Minibinder design against a Nonomuraea DUF3885 domain-containing protein

Target sequence, possibly one domain of the full protein: MSALWWSRWPDCPPIAHQLHCDRDRWVRFHSLPESKRYADTAAEYQILLERHNTVLTELFADHLVHIVTKSFVPDEGVEVFSPIDPHALNPGSRPWTRLREDDDADPGGTMHLHVSERRWKPGSVDPLLLAVADDECADVIIMDIDLRRLYHPYDGGADVILAGPQERDALKAAHADWLSTHPLGL

Starting minibinder, 69 residues: SELVEYLIKLYKEDREELYKVLNIIFAMPRSSELFEKIYEELKESGNIKLARVSLRRFIRIMGGSRFYI

Predicted structure:
């Protein structure tokens, strides 16, 4: 899997919040009307889950997907989770790879990526999506087994990387009501 | 705020403890909203190096989607 990743994405490590480096294949959708960031009601939670599951199903249908979760281990300490262990919300996941970002201004650490494989079904990752939506974990990637289509849910929506610019434009047009009014689409 | 003053003190006096405290703060529920307030207060008070250090640690724990406007 690592060799395939670097063949597909030679300039882009598997770090979810950095996946928009190819702007021609990227689109961002917001989770809630008026770009509201966090849900406050059961109805709002249903909207954000519906938006995520709609796009995920359009990307992956009933095919096999990889689901990636991340934790951080600083050099000086024990593993740090956002308030929950994200790997616990990724059942059947196994260690995939470790990424080290060296930075002269800050003591380093290692990102640990775990991956599971499953057949995509709508609603099957709702507990993980809810944790992401409530800012309880981050850097989640859901992707096809060919590593050509990537889905990064975050606490305000999702970053979607399509297999090419035409596919991106079609998805963007299909869900124009979910786009940001921000000039850069953020 | 008392928290920001404490972080400033740790930055000057005990960098190892600073990183332990940041790891704890950033692992809390909805820490992104808390961090935005900390980051802006550090910048407004002229503590730019600490603001940058804190931002890098936050991104490693919580991801950077909030700060790529």
């Amino acid at each position: 899997m690592s060799a395939l990743w670097w063949s597909r994405w030679p300039d882009c490590p598997p770090i979810a919040h950095q996946l928009h480096c190819d702007r021609d294949r990227w689109v961002r959708f917001h989770s809630l009307p008026e770009s509201k960031r966090y849900a406050d009601t059961a109805a709002e939670y249903q909207i954000l889950l519906e938006r995520h599951n709609t796009v995920l199903t359009e990307l992956f249908a009933d095919h096999l997907v990889h689901i990636v979760t991340k934790s951080f281990v600083p050099d000086e300490g024990v593993e740090v989770f956002s308030p929950i262990d994200p790997h616990a919300l990724n059942p059947g996941s196994r260690p995939w790879t470790r990424l080290r970002e060296d930075d002269d201004a800050d003591p380093g650490g290692t990102m640990h990526l775990h991956v599971s494989e499953r057949r995509w079904k709508p609603g099957s990752v709702d507990p993980l999506l809810l944790a992401v939506a409530d800012d309880e974990c981050a850097d989640v990637i859901i992707m096809d087994i060919d590593l050509r289509r990537l889905y990064h849910p975050y606490d305000g929506g999702a970053d979607v990387i399509l297999a090419g610019p035409q596919e991106r434009d079609a998805l963007k047009a299909a869900h124009a009501d979910w786009l940001s009014t921000h000039p850069l689409g953020l | 705020s008392e928290l920001v003053e404490y972080l400033i003190k740790l930055y000057k006096e005990d960098r190892e403890e600073l990183y332990k405290v940041l790891n704890i703060i950033f692992a809390m529920p909805r820490s992104s909203e808390l961090f935005e307030k900390i980051y802006e207060e550090l910048k407004e008070s002229g503590n730019i190096k600490l603001a940058r250090v804190s931002l890098r640690r936050f991104i490693r724990i919580m991801g950077g989607s909030r700060f790529y406007i």

The site on the target is rich in acidic residues, including Glu76, Asp103, Asp106, Asp134 and Asp135, with His17, Tyr38, Phe72 and Pro107 offering surfaces to pack against. The binder meets it with helices 2, 3 and 4, the loop before helix 3, and its C-terminal tail. All structures and binding outcomes here are computational estimates, and none has been measured. Each round alters the parent, meaning the best design so far.

Round 1. Ser32 to Asn, in binder helix 3, comes out behind the parent in the prediction. The serine hydrogen-bonds to target Asp135 through both backbone and side chain. The longer amide may not fit that close arrangement, though the variant has no reliable pose to confirm this. Ser32 stays.

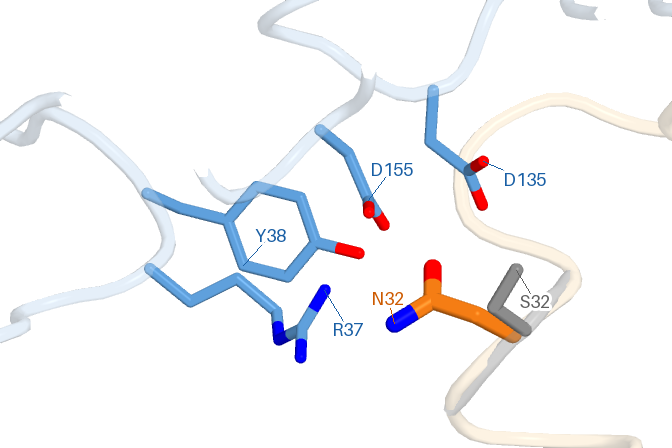
Ser32 to Asn, overlaid on the parent's pose, with the old side chain gray, the new one orange, and target Arg37, Tyr38, Asp135 and Asp155 blue. Dashes in these pictures mark polar contacts in a single prediction; the text counts only contacts that most of the models share.

Round 2. Glu44 to Lys and Ile59 to Val together come out ahead. Binder position 44, in helix 3, makes no lasting target contact with either side chain, while position 59, in helix 4, rests against target His17 before and after. The contacts do not explain the gain, and neither change can be credited alone. Both enter the parent.

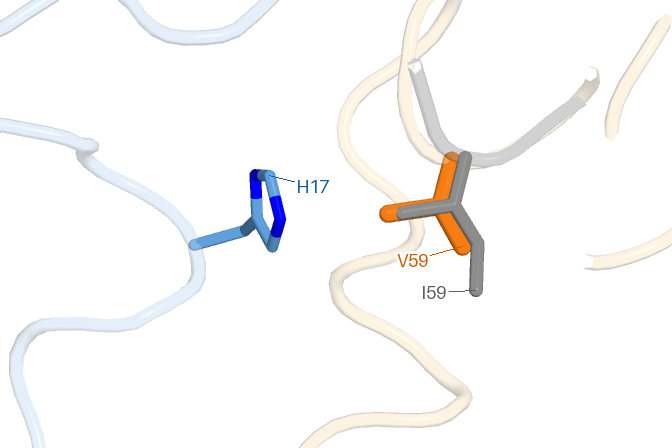
Ile59 to Val beside target His17.

Round 3. Arg56 to His with Arg57 to Phe, both in helix 4, falls far behind. In the parent, Arg56 forms salt bridges with target Asp103 and Asp106, while Arg57 pairs with target Glu76, lies against Phe72 and hydrogen-bonds to the Pro107 backbone. The variant cannot be placed with confidence and is dropped. Losing two positive charges beside acidic loops is a likely cause.

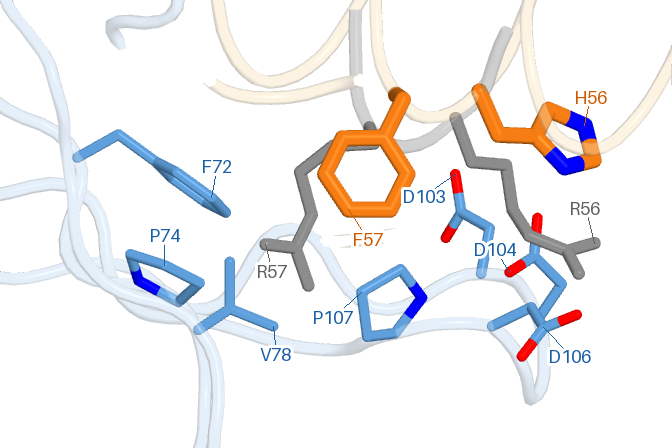
Arg56 to His and Arg57 to Phe, with target Phe72, Asp103, Asp106 and Pro107.

Round 4. Tyr19 to Glu and Val53 to Asn put the design far behind in the prediction. Binder Tyr19, in helix 2, hydrogen-bonds to target Asp106 and lies against it and Pro107; binder Val53, in helix 4, only grazes Asp106. No dependable pose emerges. Glutamate could both lose the ring's packing and repel the aspartate, but the two changes are not separated. Neither is kept.

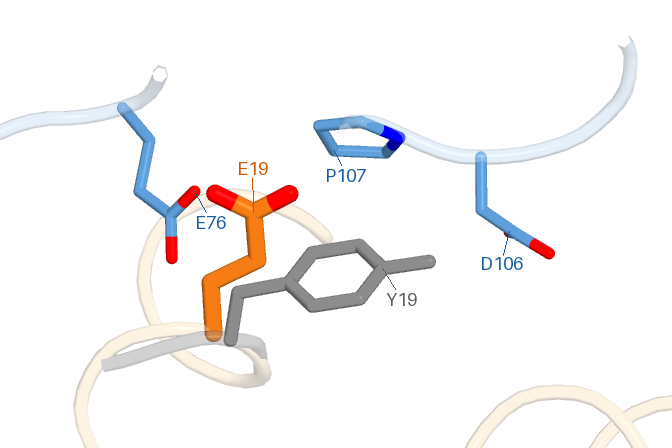
Tyr19 to Glu, overlaid on the parent's pose, near target Glu76, Asp106 and Pro107.

Round 5. Arg30 to Lys, in the loop before helix 3, comes out far behind. The arginine forms salt bridges with target Asp40 and Asp134, packs against Tyr38, and hydrogen-bonds to Tyr45 and the Ala39 backbone. Lysine keeps the charge, but its single amine probably cannot serve all the partners of a branched guanidinium group. Its pose is uncertain, and Arg30 stays.

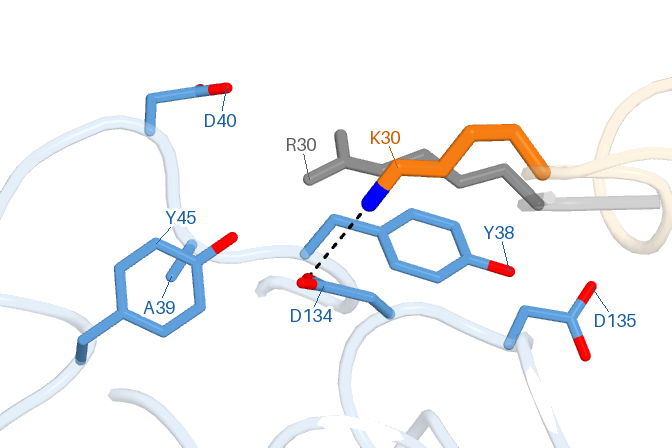
Arg30 to Lys among target Tyr38, Ala39, Asp40, Tyr45 and Asp134.

Round 6. With Val59 to Phe, the design lands behind the parent. Valine sits against target His17, and a phenyl ring may be too bulky for that spot, although the variant gives no trustworthy pose to inspect. The parent keeps Val59.

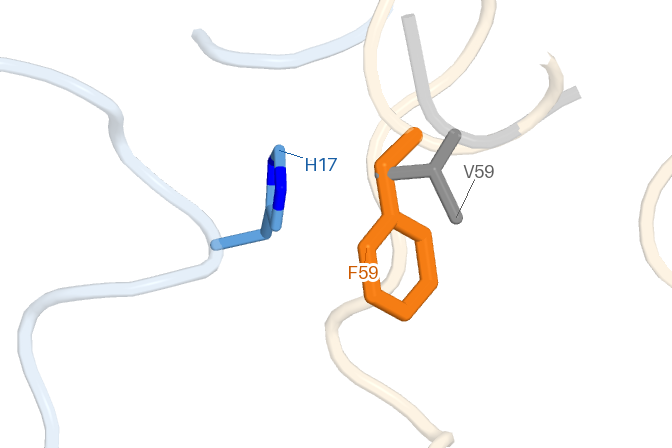
Val59 to Phe next to target His17.

Round 7. Arg66 to Asp, in the binder's tail, finishes far behind. The arginine lies against target Arg37 despite their like charges, but also forms a salt bridge with target Asp155. Aspartate would replace that attraction with repulsion, which may outweigh any relief near Arg37. The pose is unresolved, and the change is dropped.

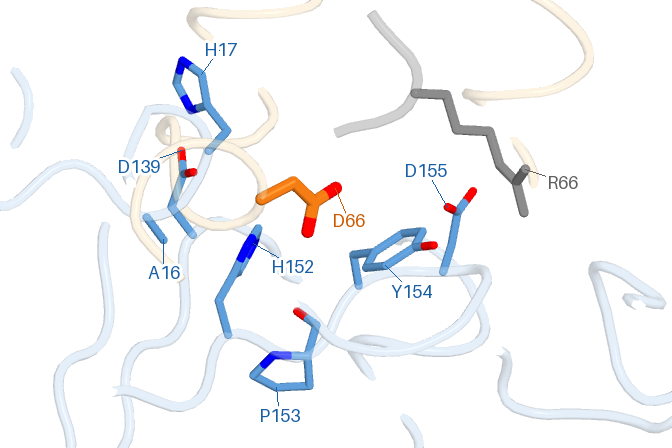
Arg66 to Asp, overlaid on the parent's pose, with target His17, Asp139, Tyr154 and Asp155.

Round 8. Arg60 to Gln, in helix 4, comes out ahead in the prediction. The arginine's salt bridge to target Asp103 and hydrogen bond to the Pro107 backbone give way to packing and a hydrogen bond with target Glu101. The backbone bond to target Lys70 and the contact with Phe72 persist. A neutral amide may suffice because binder Arg56 already pairs with Asp103. Gln60 joins the parent.

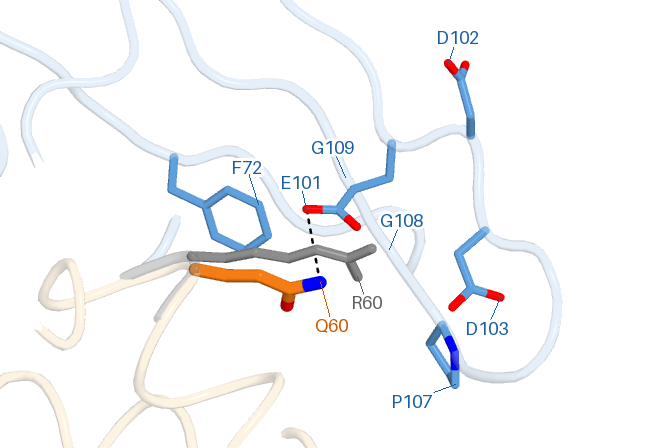
Arg60 to Gln, with target Phe72, Glu101, Asp103 and Pro107.

Round 9. Val53 to Tyr leaves the design far behind. Valine only brushes target Asp106, so lost contact hardly explains the result. A large ring might crowd that target loop or disturb the binder's own helices, but there is no reliable pose to decide. Val53 stays.

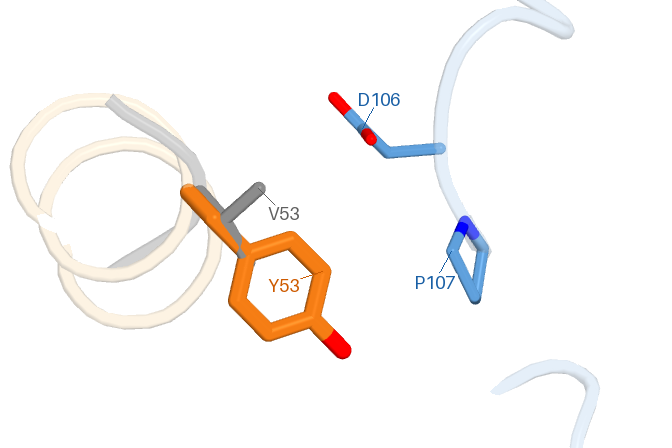
Val53 to Tyr, overlaid on the parent's pose, beside target Asp106 and Pro107.

Round 10. Met62 to Lys, at the end of helix 4, comes out far ahead. Methionine simply rests against target Asp135; lysine keeps that contact and adds a salt bridge and a hydrogen bond to its backbone. A similarly long chain with a positive tip seems well suited to this aspartate. Elsewhere, binder Asn23, Ala27 and Arg30 gain contacts with target Val80, Phe81 and Asp135 respectively, while binder Tyr68 leaves target Leu186. Lys62 is carried forward.

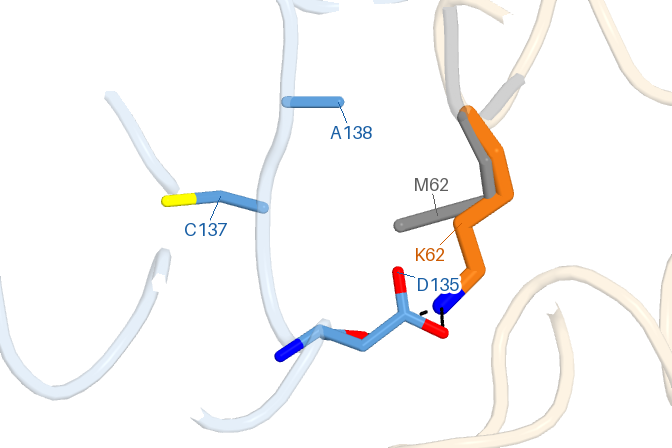
Met62 to Lys, with target Asp135, Cys137 and Ala138.

Round 11. Arg57 to Ser falls far behind in the prediction. Serine scarcely reaches target Pro107, giving up the hydrogen bond there, the Glu76 salt bridge and the Phe72 packing. Both reach and charge appear to matter, and a new salt bridge from binder Arg15 to target Asp106 does not make up the difference. The parent stands.

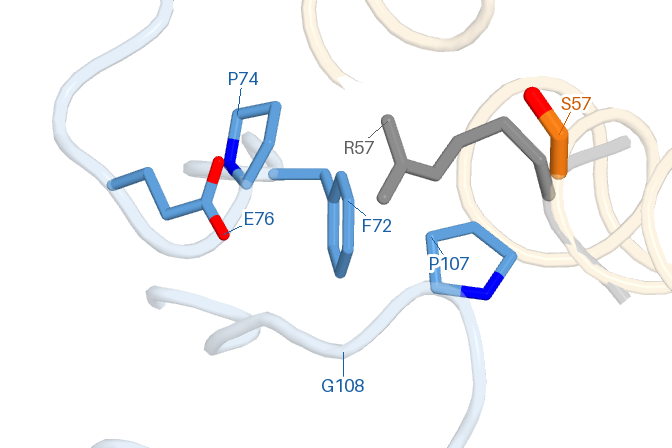
Arg57 to Ser near target Phe72, Glu76 and Pro107.

Round 12. Ser54 to Ala with Val59 to Ile, both in helix 4, comes out behind. Position 54 has no steady target contact either way, and position 59 still touches target His17. Binder Ala27, Arg30 and Ser32 lose contacts farther off, for no evident reason. A preference for the smaller valine would fit rounds 2 and 6, but valine and isoleucine are never compared alone. Neither change is kept.

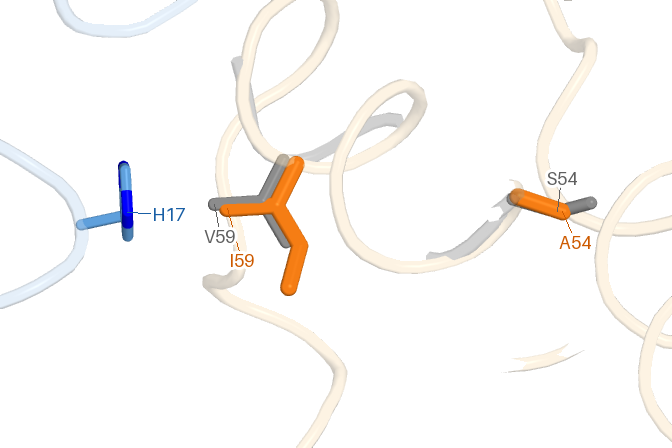
Val59 to Ile and Ser54 to Ala, with target His17.

Round 13. Arg56 to Ala puts the design far behind. The salt bridge to target Asp103 and hydrogen bond to the Pro107 backbone disappear, and alanine touches target Asp104 and Ala105 instead. The binder shifts, and its Asn23 loses target Glu76 and Val80, suggesting that the arginine helps hold the whole pose. Arg56 stays.

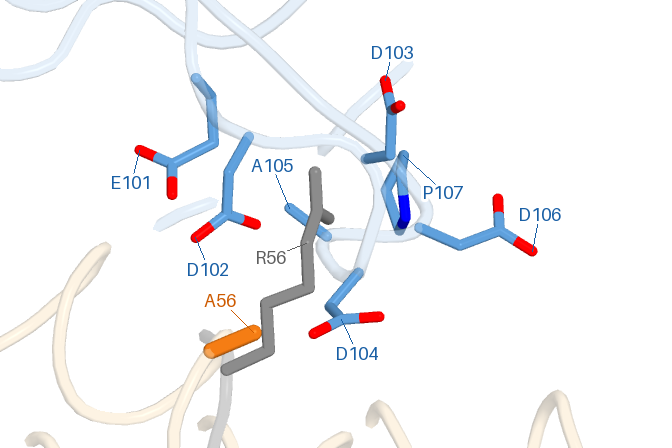
Arg56 to Ala beside the target stretch from Glu101 to Pro107.

Round 14. Arg30 to Leu comes out far behind. Leucine retains packing against target Tyr38 and a backbone hydrogen bond to Asp135, but loses the polar links to target Ala39, Asp40, Tyr45 and Asp134. Taken with round 5, this suggests that neither packing nor charge alone can replace arginine. The change is dropped.

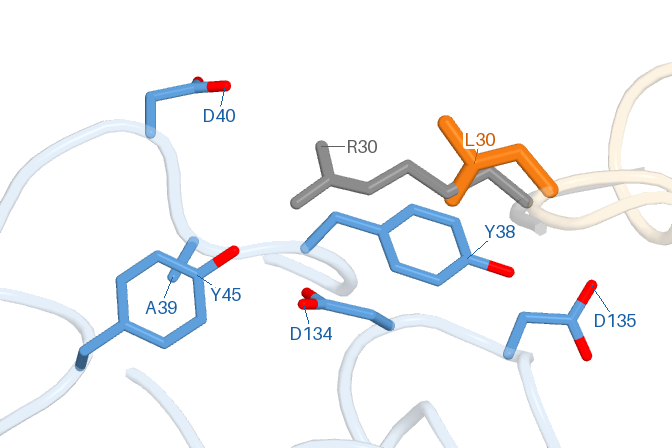
Arg30 to Leu among target Tyr38, Asp40, Tyr45, Asp134 and Asp135.

Round 15. Asn23 to Ser, in helix 2, with Arg57 to Asn finishes far behind in the prediction. Binder position 23 stays against target Val80 but trades its hydrogen bond to Glu76 for one to the Phe81 backbone. Binder Asn57 only rests against target Pro107, so both positions let go of Glu76. Round 11 suggests that losing the arginine could be enough, leaving the effect of Ser23 unknown. The parent stands.

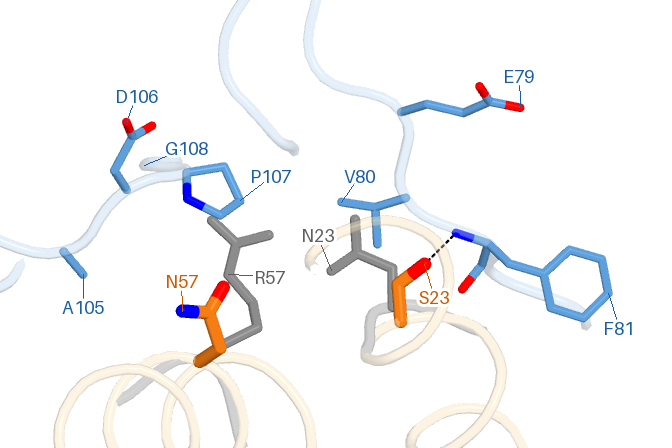
Arg57 to Asn and Asn23 to Ser, with target Val80, Phe81, Asp106 and Pro107.

The best design overall is the one from round 10, carrying Glu44 to Lys, Ile59 to Val, Arg60 to Gln and Met62 to Lys. It comes out far ahead of the start in the prediction, with a confidently modelled interface.

Final sequence: SELVEYLIKLYKEDREELYKVLNIIFAMPRSSELFEKIYEELKKSGNIKLARVSLRRFVQIKGGSRFYI

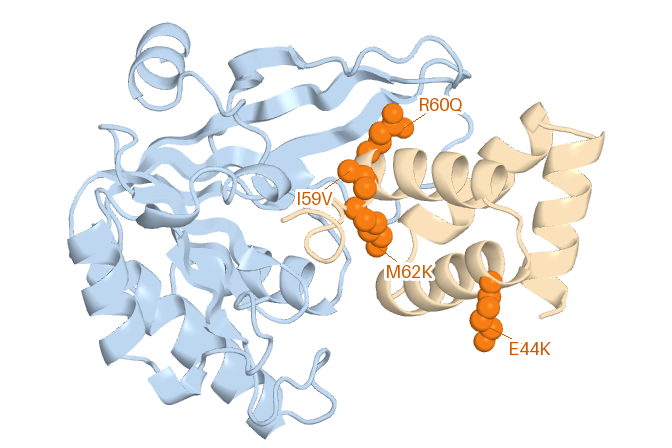
The final complex, with the target pale blue, the binder pale orange, and side chains that differ from the start as orange spheres.

Against this target, the predictions favor long, positive side chains placed at particular carboxylates. Binder Arg30 spans target Asp40 and Asp134, binder Arg56 meets target Asp103, binder Arg57 reaches target Glu76 while lying against Phe72, and binder Lys62 pairs with target Asp135. Charge is not wanted everywhere, however: at binder position 60, neutral glutamine does better than arginine and keeps the contacts with target Lys70 and Phe72, though its Glu101 bond is absent from the final model.

Around these anchors, the predictions favor a small serine at binder position 32, compact valines at 53 and 59, and arginine over aspartate at 66. Keeping binder Tyr19 against target Pro107 also looks sensible, although it is tested only in a pair. They argue against shortening or neutralizing binder Arg30, Arg56 or Arg57, treating lysine as equivalent to arginine at 30, putting aromatic rings at 53 or 59, and adding acidic side chains beside the target's aspartates.